Q: The target is a thiol-disulfide isomerase or thioredoxin from Tenacibaculum: MKRILVFTALLTVSSLLKAQTVVYTSNGNEMMSELSFKKERDIIKKKFSKIFKKEMFVGTKIKKIERRNDSIIHFISFDVKDKKSKKSKMESLLGKEFPNFKFKDITGKEISLESLKGKPTLINFWFTKCPPCIDEMPHLNKLKKKYNNSMNFISMTYENKDAVNKFLSKKEFNFKHIVDVKEFTDKLEIESFPLNVFLDENLKIKVLESGLPYQRVNGKMVIKSADSFEDIIKTLNIK

The starting minibinder is: MKKKLLDLDFEISLAGHDKGEIKVTIKLPLGNIEVSIEYDPPGRPDKDDDDDEAYKEFRRFLDDLAEKIEEVYEDEE

Where do they meet?

A: Binder strand 1 pairs with the target backbone at F193 and Y214, and strand 3 at F78, V80 and D82. The binder's helix runs past target P131, D135, M221 and R216 to a hydrophobic patch around target F48 and F52. All structures and binding outcomes here come from computation, not experiment.

Q: What does F10I+N32D+A66Q do to the binder?

A: It is predicted to bind more weakly. Both strand swaps keep their backbone pairing, but helix residue Q66 loses alanine's contact with target R216. A small side chain may fit better there.

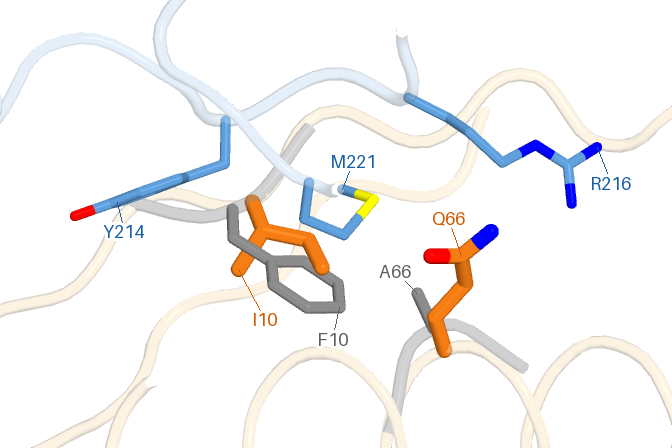
F10I and A66Q beside target Y214, R216 and M221, with old side chains gray, new ones orange and target residues blue. The close-ups each come from a single predicted structure, whose polar contacts are dashed; a bond that most other predictions lack is treated as absent in the text.

Q: And E11W+S13F+P45Q+L62Y?

A: Predicted binding is greatly reduced. The strand 1 aromatics find new contacts, while loop residue Q45 has none. In the helix, Y62 hydrogen-bonds to target D135 but gives up leucine's packing against target Y214, possibly a costly trade.

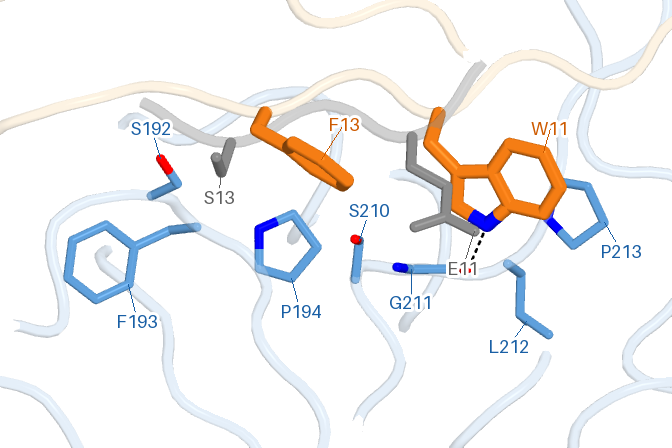
E11W and S13F near target S192, F193, S210, G211 and P213.

Q: How does L30E+D63E+I69Y+Y73F fare?

A: This mutant is predicted to bind more weakly. Loop position 30 loses its backbone hydrogen bond to target S26, and the longer acid at helix position 63 loses the salt bridge to target R216. Y69 reaches target F52 and F73 stays on target F48, apparently without compensating.

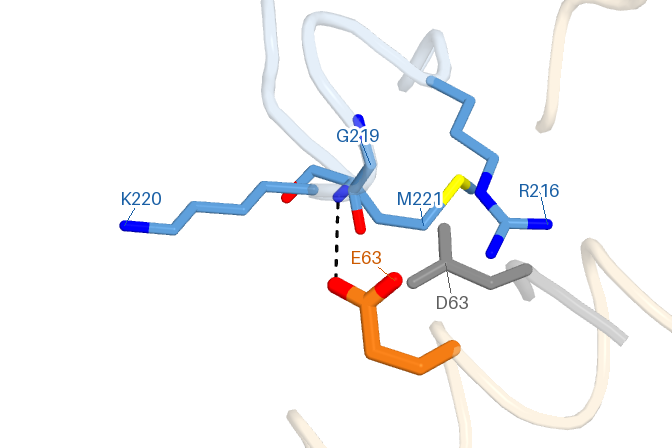
D63E with target R216, K220 and M221.

Q: What about K3Y+E70L+Y73G?

A: The set is predicted to be deleterious. Position 3 has no lasting contact either way, so the helix swaps are likelier causes. L70 cannot form a salt bridge with target R216, and G73 has no ring to lay against target F48.

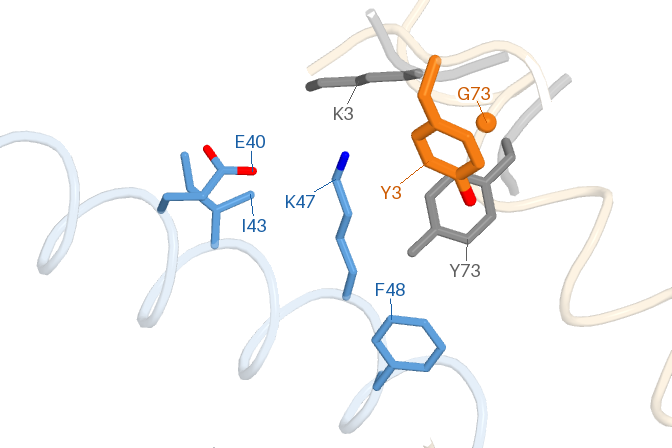
K3Y and Y73G with target E40, I43, K47 and F48.

Q: And M1L+D63N+L65R?

A: Predicted binding is sharply reduced. L1 leaves target E40, and neutral N63 loses both the salt bridge to target R216 and the hydrogen bond to the target M221 backbone. R65 still meets target F52, but brings a charge to a hydrophobic patch.

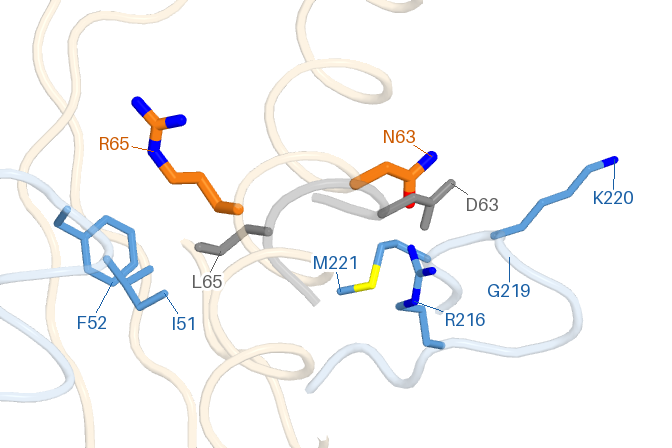
D63N and L65R with target I51, F52, R216 and M221.

Q: What happens with I26M+G31P+Y55L?

A: It is predicted to bind more weakly. Strand 2 position 26 exchanges target F48 for M221, while P31 gains contacts with target E40 and F78. Helix residue L55 still rests on target P131 but cannot hydrogen-bond to target D135, a plausible cost.

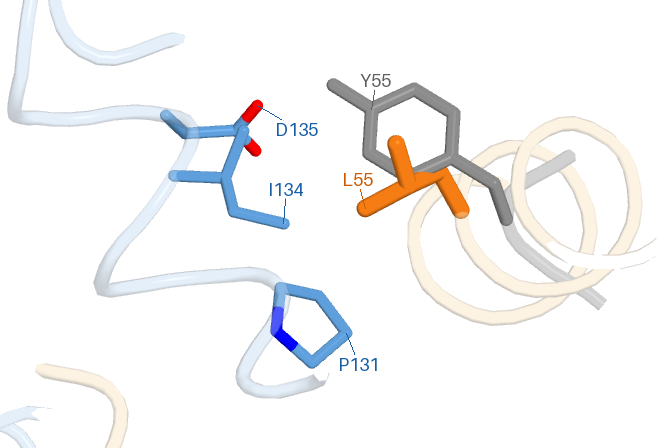
Y55L beside target P131, I134 and D135.

Q: And A15E+I33P+L65P?

A: These swaps are predicted to be strongly deleterious, and no reliable bound arrangement emerges. Binder I33 had covered target I44 and F48, and binder L65 target F52. Proline lacks a backbone NH, so it may disrupt both strand 3 and the helix.

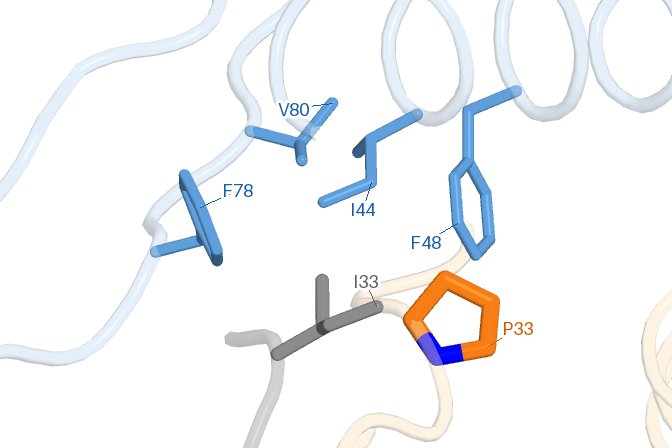
I33P laid onto the earlier design's pose, near target I44, F48, F78 and V80.

Q: How about M1R+A15I+E34Q+E38L?

A: Predicted binding is reduced. Removing two strand 3 acids removes salt bridges to target K61 and K83, and position 38 also loses backbone hydrogen bonds to target K54 and D82. R1 leaves target E40 too, so no single loss can be blamed.

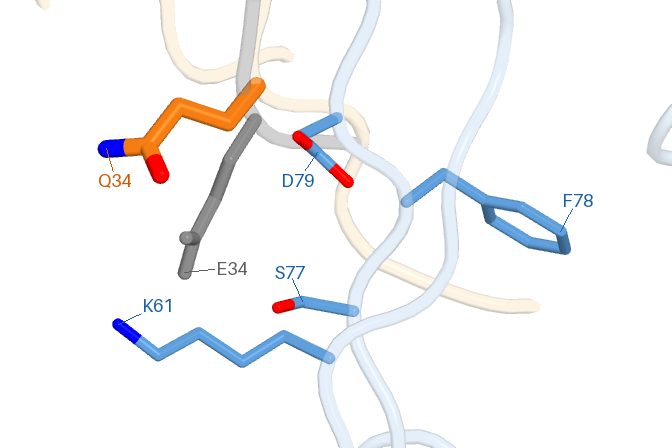
E34Q with target K61, F78 and D79.

Q: What does G16P+N32D+Y55Q do?

A: It is predicted to bind more tightly and becomes the running best, carrying all three swaps forward. Loop residue P16 nestles against target F127, Y158 and F193, which glycine did not reach. Q55 keeps the hydrogen bond to target D135 and adds one to the target P131 backbone. Either could explain the gain, whereas D32 only grazes the target.

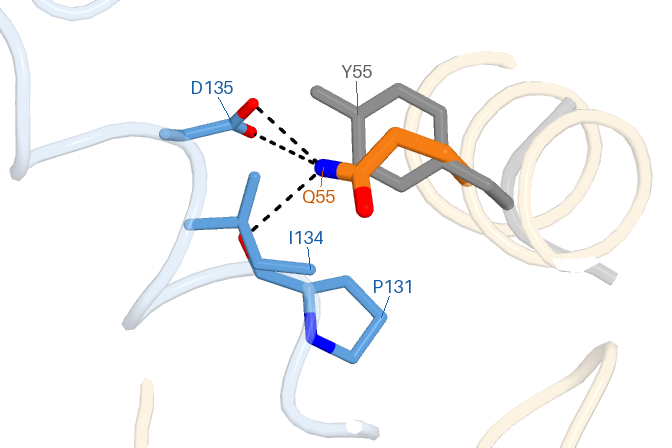
Y55Q beside target P131, I134 and D135.

Q: And V35T+P45Q+E67M+V72L?

A: Predicted binding is reduced against the new running best. In strand 3, polar T35 gains a hydrogen bond to the target V80 backbone but loses target F52, and Q45 loosens from target K129. Extra contacts from helix residue L72 seem insufficient to offset this.

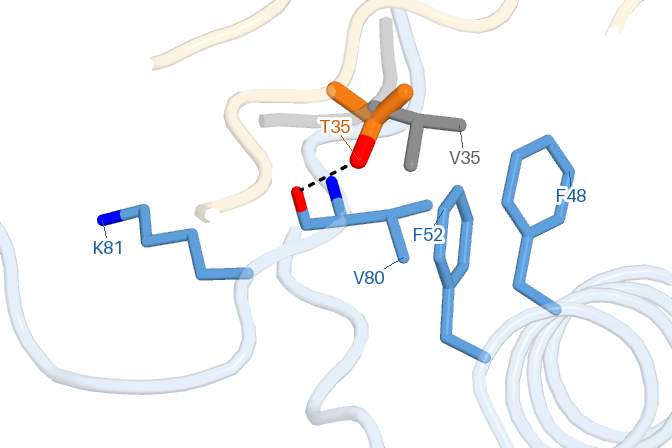
V35T among target F48, F52 and V80.

Q: What about D7E+P29F+D63Y+E67D?

A: This mutant is predicted to bind much more weakly, and the binder shifts on the target. Y63 loses aspartate's bonds to target R216 and the M221 backbone, although D67 picks up the arginine. Strand contacts with target I44 and K61 also disappear, perhaps through the shift.

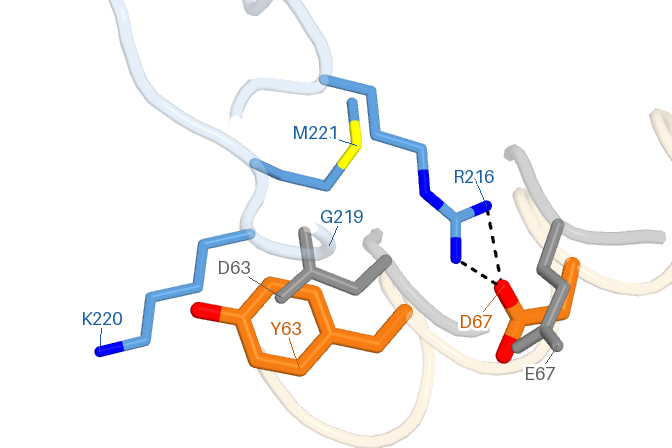
D63Y and E67D with target R216, K220 and M221.

Q: How does E11K+S36D+D51M+E67D fare?

A: Predicted binding is improved, and all four swaps join the running best. In strand 1, K11 turns a like-charge encounter with target E209 into a salt bridge. In the helix, M51 trades a salt bridge for packing against target K129, P131 and I134, and D67 takes over target R216 from binder D63. D36 keeps its backbone pairing. Charge matching and packing may both contribute.

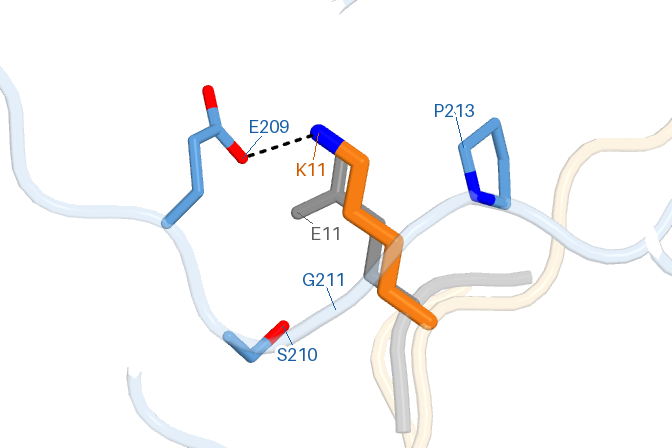
E11K near target E209, S210 and P213.

Q: And D32M+F58K+I69V?

A: The combination is predicted to be deleterious. Helix residue K58 forms a salt bridge with target D135 but no longer covers target P131 and P132, whose rings probably suit an aromatic partner. M32 loses its pairing with target F78, and the shorter V69 misses target I51.

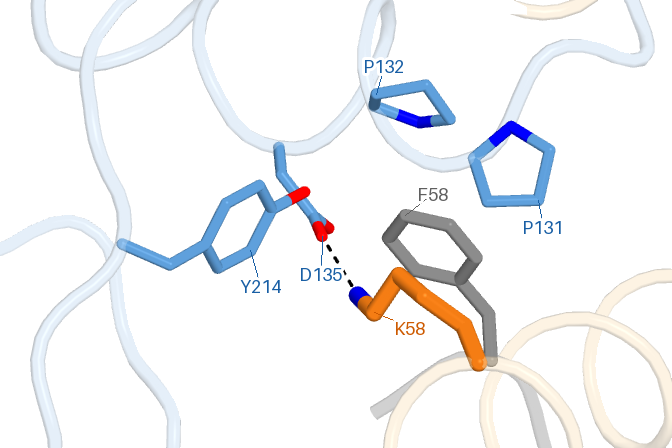
F58K with target P131, P132, D135 and Y214.

Q: What happens with L14W+D36Y+K68L?

A: Predicted binding is about unchanged. W14 keeps leucine's contacts and adds target C130, Y36 hydrogen-bonds to target K61, and L68 stays on target I51. Nearby binder S13 and P16 lose some packing, which may cancel the gains.

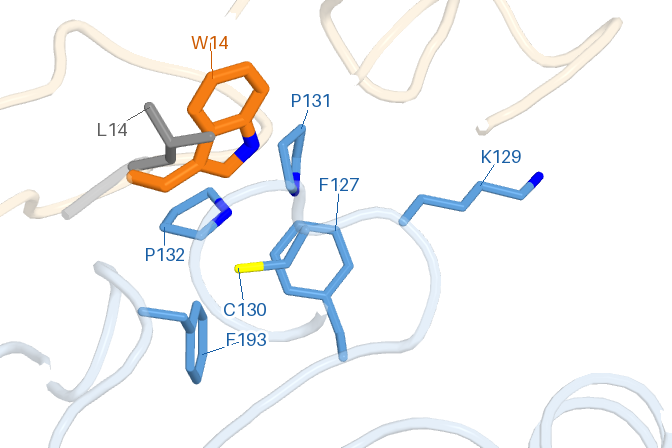
L14W among target F127, C130, P131, P132 and F193.

Q: And F10I+S13Y+E38N+L62Q?

A: It is predicted to bind far more weakly. Polar Q62 loses target M221, N38 loses the salt bridge to target K83, and binder I12 comes away from target P132 and Y214. Y13 adds a hydrogen bond to target S210, but the hydrophobic center appears loosened.

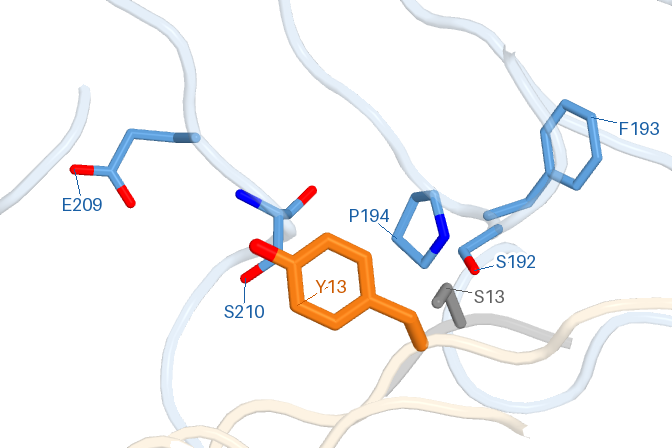
S13Y near target S192, F193 and S210.

Q: How about E34K+I37M+L65V?

A: These swaps are predicted to be roughly neutral. K34 loses the salt bridge to target K61 but keeps its backbone pairing, suggesting that bridge is dispensable. M37 and V65 both preserve hydrophobic contact with target F52.

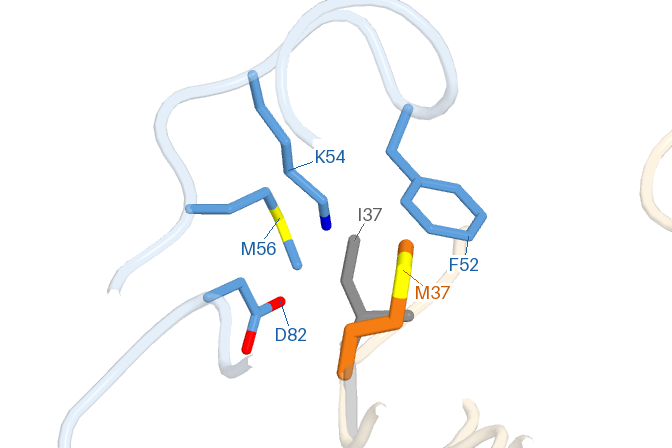
I37M with target F52, K54, M56 and D82.

Q: What does D48L+D52K+A66T do?

A: Predicted binding is reduced. The two acids early in the helix had formed salt bridges with target K129, K166 and K171, and losing these is a likely cause. Position 66 also moves from target M221 to R216.

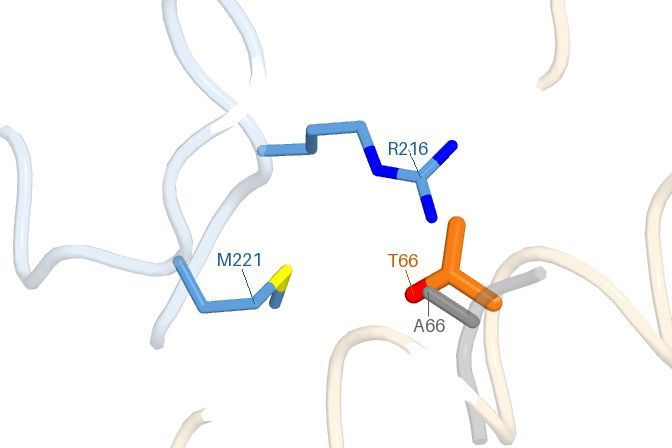
A66T beside target R216 and M221.

Q: And S13V+I37M+D63T?

A: Predicted binding is essentially unchanged. V13 adds packing against target P194 and S210, and M37 keeps most of isoleucine's contacts. T63 loses a salt bridge to target K220 but retains the hydrogen bond to the target M221 backbone, which may matter more than the charge.

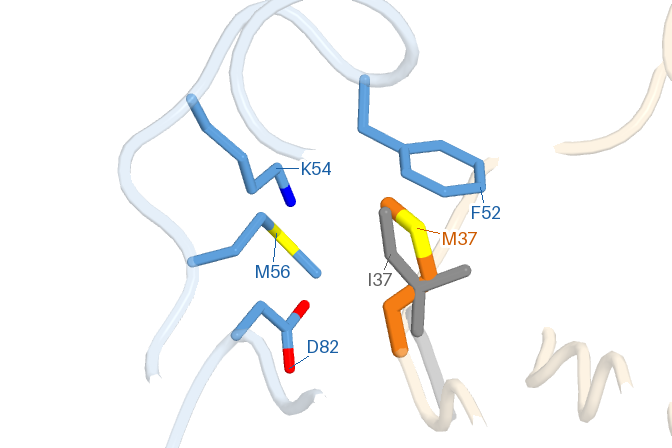
I37M near target F52, K54, M56 and D82.

Q: Which design comes out best overall?

A: The one carrying E11K+G16P+N32D+S36D+D51M+Y55Q+E67D, predicted to bind more tightly than the start, with a confidently modelled interface: MKKKLLDLDFKISLAPHDKGEIKVTIKLPLGDIEVDIEYDPPGRPDKDDDMDEAQKEFRRFLDDLADKIEEVYEDEE

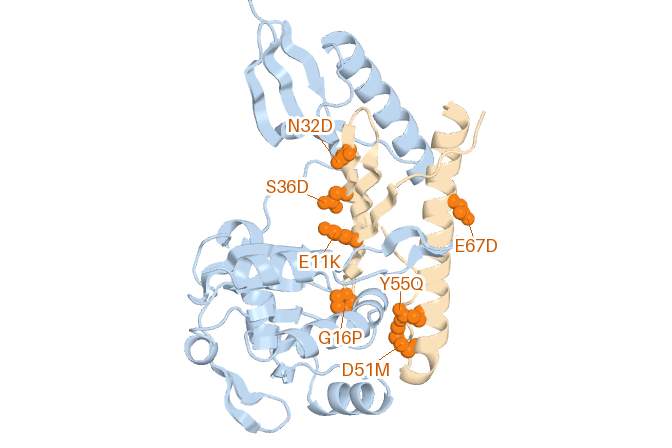
The whole final complex, with the target pale blue, the binder pale orange and side chains that differ from the start as orange spheres.

Q: What does this target want from a binder?

A: The swaps came in groups, so each position's role is an inference. The predictions favor backbone pairing along two binder strands, through positions 10 and 14 and positions 32, 34 and 36. They also favor nonpolar side chains at binder 12, 14, 16, 51, 58 and 62, facing target F127, P131, P132 and Y214, and at 33, 35, 37 and 65, facing target F48 and F52.

Around that packing, they favor a positive charge at binder 11 for target E209, a hydrogen-bond donor at 55 for target D135, and acids at 38, 48, 52, 67 and 70 for the target's lysines and R216. Binder 63 does best with aspartate or threonine bonding to the target M221 backbone, and 66 with alanine.

The predictions disfavor proline at binder 33 or 65, polar replacements at 35, 58 or 62, a positive charge at 65, a bulky ring at 63, and loss of the aromatic ring at 73.